# A minibinder against a MarR family regulator

The target is a MarR family transcriptional regulator from Sphingomonadaceae, possibly a single domain of the protein. The site spanned a pair of strands, their adjoining loops and the flanking helices.

Target sequence: MQPTIPAPDDKKQTARSYPHPFQGAGHTEARQVPVLLHRARDAMATRMRLIFDPYNLTDPQWRVLRLLSIEDEIDAADLAARAFLLGPSLSRIVRHLSERGLILRRASKEDARRYLHAITPAGMKLVREIVPQFDPLYERIERELGIKDLQRLNATMERLAEILSETP

Starting binder, 87 residues: SAESAARAAELMAQIIAVLVRVVPPDDGRGREYVEFARDALENYREAVEEGDPELQEFYKGRAARISRKAAPDNPEVRELIRQLLAQ

Backbone model:
């Protein structure tokens, strides 16, 4: 079927290979990476929220609590970096978790920026209750993707993060 | 056992007493570790009262590690930690 419309943007090639005006030239596969990473992260976060939302935990609150369940004590800068949070966001999260009795924190009298954070027994009991509920999600991911494809995905993402964190 | 748990709690209390003595009052980080060691003992006692062996081991281990950080080369603390972890 031939198009009868004189189109200035001519879409005669394949549907997905036609360039768009603001897409730039080349690198079609690399250009998809930011969008695909965002979509995968969003899908994962949506499924995980079904598990921890009933416990009145947001995704970043869960990340902080989970980190503290593995570590003894962590200062604010390390906790923020490892939870992928900016400092002000961490401060709000730590205050919330502390008010719920799930973590405790201690500040140095000489350096208020050197808070140490640790999980409480109530926090550990909550983590112990929540963590097994992720098992069906992880089992589904392994089953649907296959362990070999999942290993390749993880290795590729790790390599991408390494490439992007190095200075040119 | 109840005897083992009571001995562990006593050893933690002894460690804290040493830490209070040897960690200088103006060592802010060291004093924070002393307070976390006190928290660990309190949490250990609660885990014992509730009959929760996993939390007992967790807070016993924390007490040992925090105390080592508070006084890393103190031989009295090191010996008490060894006794604690044998419980």
């Amino acid at each position: 079927m031939q198009p009868t419309i004189p189109a200035p943007d001519d879409k005669k090639q394949t549907a997905r290979s036609y360039p768009h005006p603001f897409q730039g030239a080349g690198h079609t596969e690399a250009r998809q990476v930011p969008v695909l990473l965002h979509r995968a992260r969003d899908a994962m976060a949506t499924r995980m929220r079904l598990i921890f939302d009933p416990y009145n935990l947001t995704d970043p609150q869960w990340r902080v609590l989970r980190l503290l369940s593995i570590e003894d004590e962590i200062d604010a800068a390390d906790l923020a970096a490892r939870a992928f949070l900016l400092g002000p966001s961490l401060s709000r999260i730590v205050r919330h978790l502390s008010e719920r009795g799930l973590i405790l924190r201690r500040a140095s009298k000489e350096d208020a920026r050197r808070y140490l954070h640790a999980i409480t027994p109530a926090g550990m009991k909550l983590v112990r209750e929540i963590v097994p509920q992720f098992d069906p999600l992880y089992e589904r991911i392994e089953r649907e993707l296959g362990i070999k494809d999942l290993q390749r995905l993880n290795a590729t993402m790790e390599r991408l993060a390494e490439i992007l964190s190095e200075t040119p | 056992s109840a005897e083992s748990a009571a001995r562990a709690a006593e050893l933690m209390a002894q460690i804290i007493a040493v830490l209070v003595r040897v960690v200088p009052p103006d060592d802010g980080r060291g004093r924070e570790y002393v307070e976390f060691a006190r928290d660990a003992l309190e949490n250990y006692r609660e885990a014992v009262e509730e009959g929760d062996p996993e939390l007992q081991e967790f807070y016993k281990g924390r007490a040992a590690r925090i105390s080592r950080k508070a006084a890393p080369d103190n031989p009295e603390v090191r010996e008490l930690i060894r006794q604690l972890l044998a419980q």

All structures and outcomes here were computed, not measured, and real binding may differ. Each candidate was made from, and compared with, the best design so far, called the reference.

## The acidic loop and the strand face

The first candidate carried R62K in binder helix 3. R62 had formed a salt bridge with target D72 and hydrogen bonds to the backbone of target E71, D72 and I119. With this mutation, predicted affinity increased, and the candidate became the reference. K62 packed on target D72 and paired with E73. Lysine may have suited this acidic pair better, although the lost hydrogen bonds left the gain hard to explain.

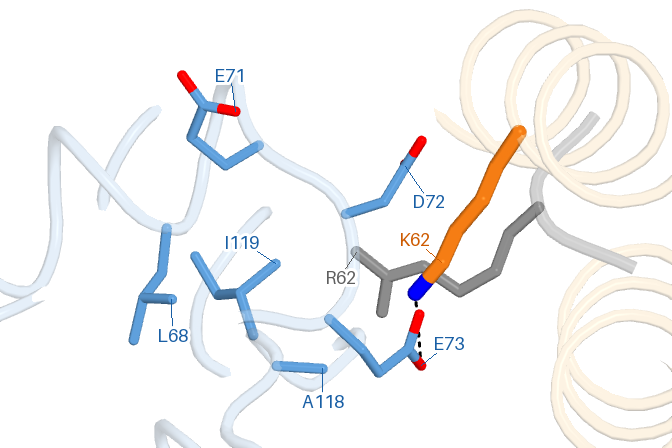
R62K near target E71, D72, E73 and I119, with the old side chain gray, the new one orange and target residues blue. In every panel, a dashed line is a polar contact in that particular model; the text counts only contacts that most of the models share.

Next came E32L with E54L. Binder E32 had hydrogen-bonded to target S108 and the K109 backbone, while binder E54 paired with target R128. The pair was predicted to bind far more loosely and was dropped. No reliable pose emerged. Leucine can make neither polar interaction, but the two effects could not be separated.

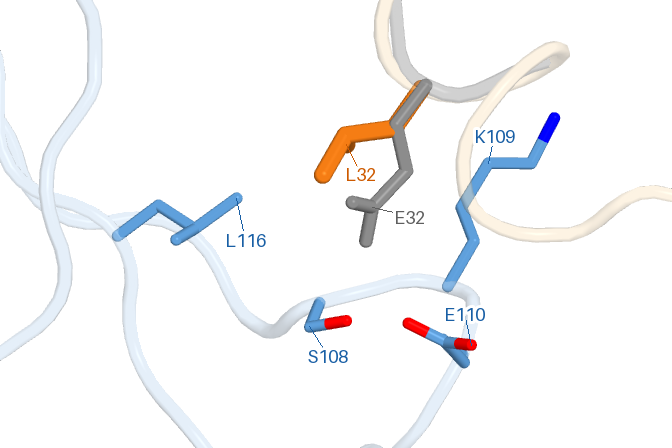
E32L laid onto the earlier pose, near target S108, K109 and E110.

F36R replaced a helix 2 ring that lay against target E73, R106 and L116. Modelled binding fell sharply, so F36 stayed. The candidate had no dependable placement, perhaps because arginine covered target L116 poorly and brought positive charge near R106.

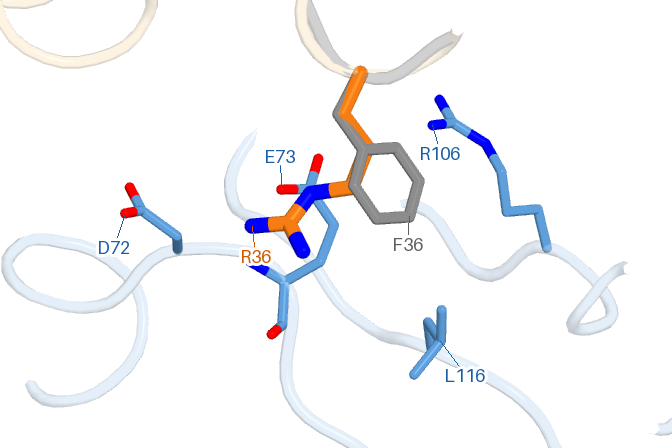
F36R laid onto the earlier pose, near target E73, R106 and L116.

Y33R changed a binder residue with no steady target contact in the reference. Following this mutation, the binder was expected to hold less tightly, and it was set aside. R33 found no lasting partner either, so the contacts did not explain the decline.

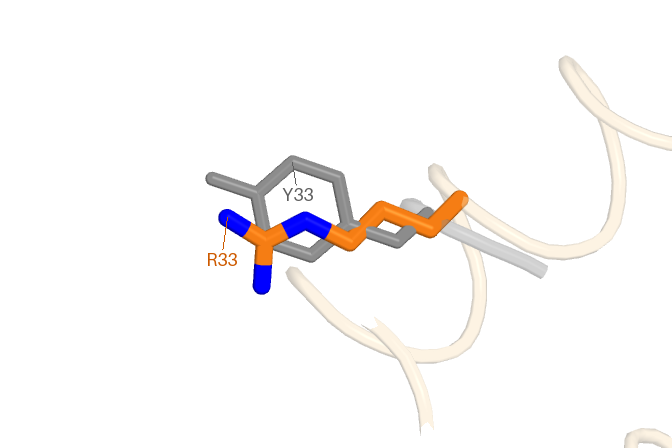
Y33R, with no target residue close enough to be drawn.

Another candidate combined Y33R, N43E, K69Q and N74D. Binder N43 had rested on target P121 and binder K69 had paired with target D72, while the other two lacked steady contacts. Predicted affinity rose greatly, and all four mutations entered the reference.

R33 now hydrogen-bonded to the backbone of target D72 and E73. Binder Q69 packed on target E71 and also bonded to the D72 backbone, whereas binder E43 and D74 made no steady contact. Salt bridges shifted elsewhere too, with binder E54 gaining target K125. Gripping the loop backbone may have helped, but this candidate could not assign credit to any one mutation.

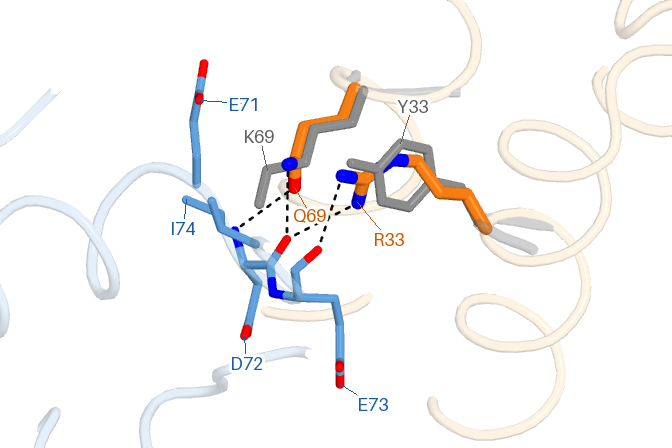
K69Q and Y33R near target E71, D72 and E73, with the old binder laid onto the new pose.

## Helix 3 and positions around the interface

R65E reversed the charge of a binder residue that packed on target I70 and paired with D72. It was predicted to be far looser than the reference and was not kept. No convincing complex formed, plausibly because attraction to target D72 had become repulsion.

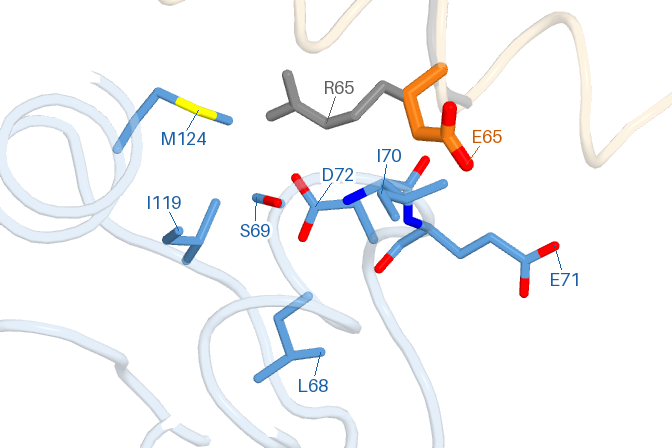
R65E laid onto the earlier pose, near target I70, E71 and D72.

R29K, E32K, F58W and R65M were tried together. Binder R29 had paired with target D75, and binder E32 with target R114. Binder F58 had covered target I119, T120, P121 and M124, and R65 had held target I70 and D72. Computed binding went far down, and the set was discarded. The pose was unresolved. Lost charge pairs or crowding by the larger tryptophan could each have contributed.

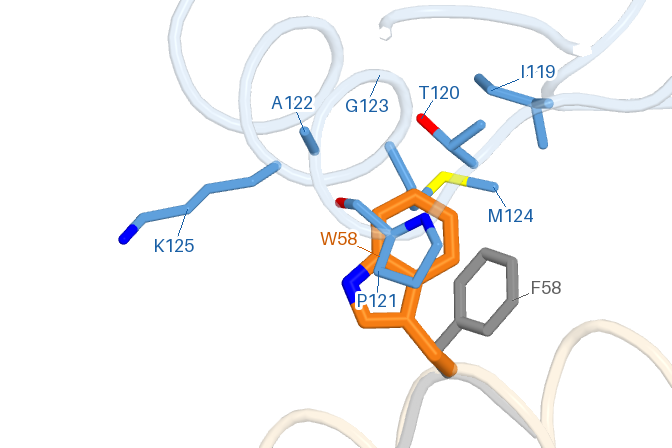
F58W laid onto the earlier pose, near target I119, T120, P121 and M124.

A2P and E46K altered binder helices 1 and 2, at positions without steady target contacts. Following these mutations, the binder was expected to hold more tightly, and both were carried forward. Neither new residue engaged the target steadily, so the contacts offered no explanation.

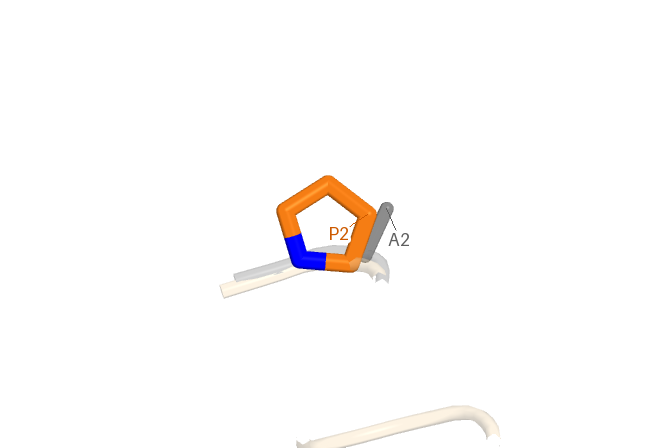
A2P, with no target residue close enough to be drawn.

Q69K restored the starting lysine. Binder Q69 had packed on target E71 and D72 and bonded to the D72 backbone. With this reversal, predicted affinity dropped steeply, and glutamine stayed. K69 gained a salt bridge to target E71, but lost the backbone bond and sat near the positive target R82. Binder R29 also lost its pairing with target D75. A neutral hydrogen-bonding group apparently suited this mixed-charge spot better.

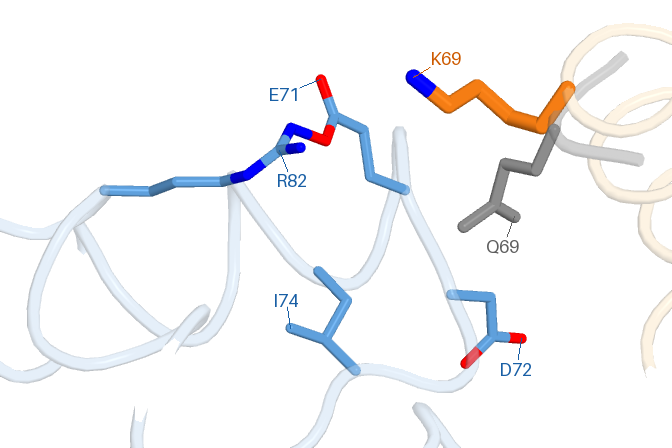
Q69K near target E71, D72 and R82.

## Polar contacts along helices 2 and 3

R29Y replaced a binder arginine that paired with target D75 and packed on R114 despite their like charges. It was predicted to be much looser than the reference and was dropped. Y29 made no steady contact, suggesting that the position needed arginine's reach and charge.

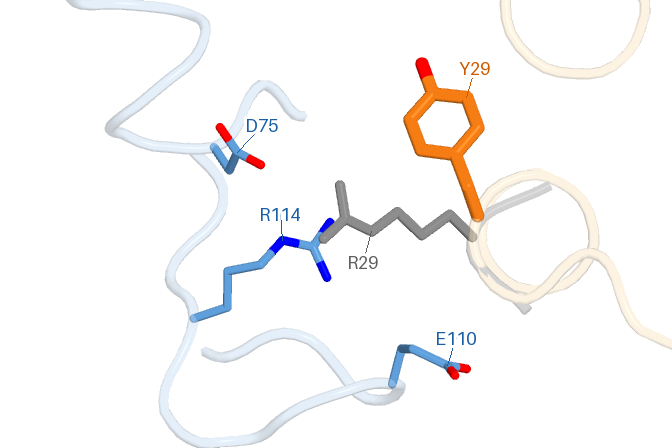
R29Y near target D75, E110 and R114.

E54W and R65W changed both ends of a stretch of binder helix 3. E54 had paired with target K125, and R65 had contacted target I70 and D72. Modelled binding was far down, and neither was kept. There was no trustworthy pose. The bulky rings presumably could not make up for the missing salt bridges.

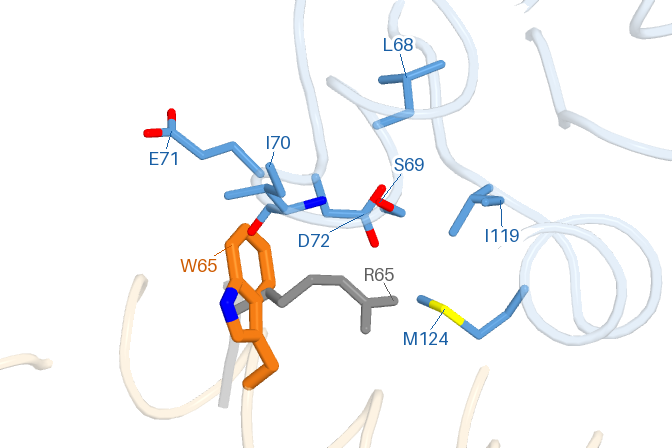
R65W near target I70, E71 and D72.

R29M, E54K, R65K and Q69M came as a set. The old binder residues had engaged target D75, K125, D72 and the D72 backbone, respectively. Following these mutations, the binder was expected to hold far less tightly, and the reference stood. The model found no clear placement. The methionines removed polar groups and binder K54 may have repelled target K125, so R65K could not be judged alone.

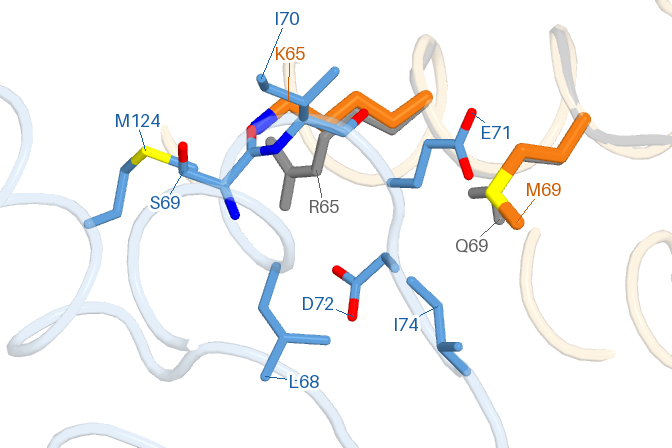
R65K and Q69M laid onto the earlier pose, near target I70, E71 and D72.

Q14E, V34I, K62R and Q69K formed another candidate. Binder Q14 and V34 had no steady contacts, while K62 bridged target D72 and E73, and Q69 held the target D72 backbone. Predicted affinity decreased greatly, and the set was rejected. Binder E14 and I34 still had no steady partners. R62 kept target D72 and reached the I119 backbone, but lost E73. Binder K69 again paired with target E71 close to R82 and, given its result alone, may have accounted for much of the loss.

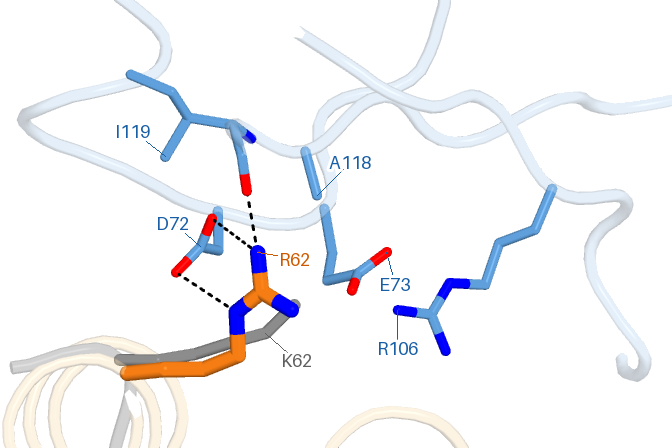
K62R near target D72, E73, R106 and I119.

E32F, F36L, K62Y and Q69D were also combined. Binder E32 had held target S108 to E110 and R114, and F36 had covered target E73 and L116. Binder K62 and Q69 had engaged the target's acidic stretch from E71 to E73. The combination was predicted to be far looser and was discarded. No pose could be trusted. Removing a positive charge and adding a negative one beside that stretch was one possible cause.

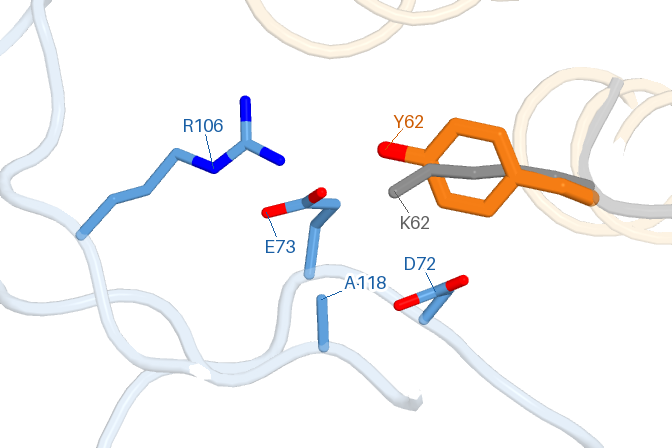
K62Y laid onto the earlier pose, near target D72, E73 and R106.

E32N shortened and neutralized a binder residue that hydrogen-bonded to target S108 and the K109 and E110 backbone, and paired with R114. Computed binding fell a long way, so E32 stayed. N32 hydrogen-bonded only to target E110. New salt bridges, from binder R29 and D39 to target D78 and K109, did not appear to compensate. Glutamate's length and charge were probably needed to hold this loop.

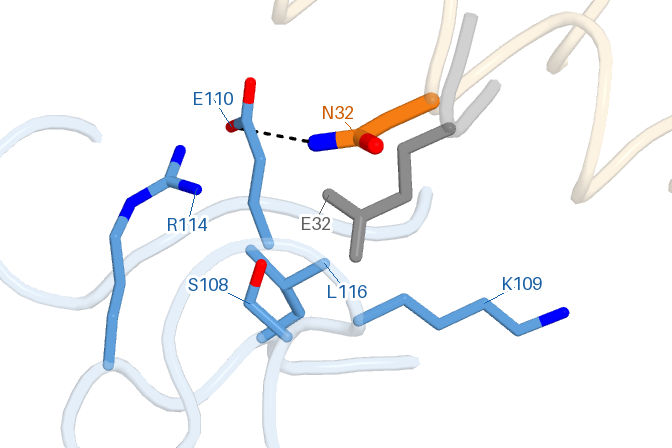
E32N near target S108, K109, E110 and R114.

## The interface as a whole

The best design carried A2P, Y33R, N43E, E46K, R62K, K69Q and N74D. It was predicted to bind far better than the start, with a confidently modelled interface.

Its sequence: SPESAARAAELMAQIIAVLVRVVPPDDGRGRERVEFARDALEEYRKAVEEGDPELQEFYKGKAARISRQAAPDDPEVRELIRQLLAQ

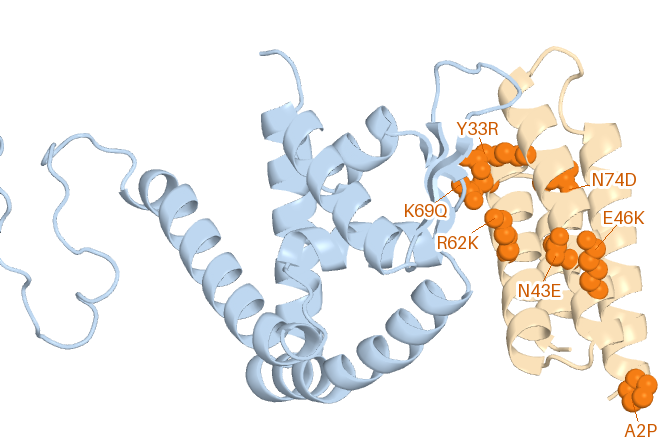
The final complex, with the target pale blue, the binder pale orange and side chains that differ from the start as orange spheres.

The predictions favored meeting target E71 to E73 with lysine at binder position 62, arginine at 65 and neutral glutamine at 69, with binder I66 packing alongside. Binder R33 bonded to the same backbone, but appeared only in a favorable combination and had scored poorly alone. On helix 2, the predictions favored arginine at 29 for target D75, glutamate at 32 for the S108 to E110 loop and R114, and phenylalanine at 36 over L116. Binder L55 and F58 supplied nonpolar packing around target P121, and E54 paired with target K125, though none of these three was tested singly.

The predictions argued against negative charge at binder position 65, positive charge at 36 or 69, tyrosine at 29 and a shorter, neutral residue at 32. Every candidate that traded an interface salt bridge for a hydrophobic side chain was also predicted to bind much more weakly.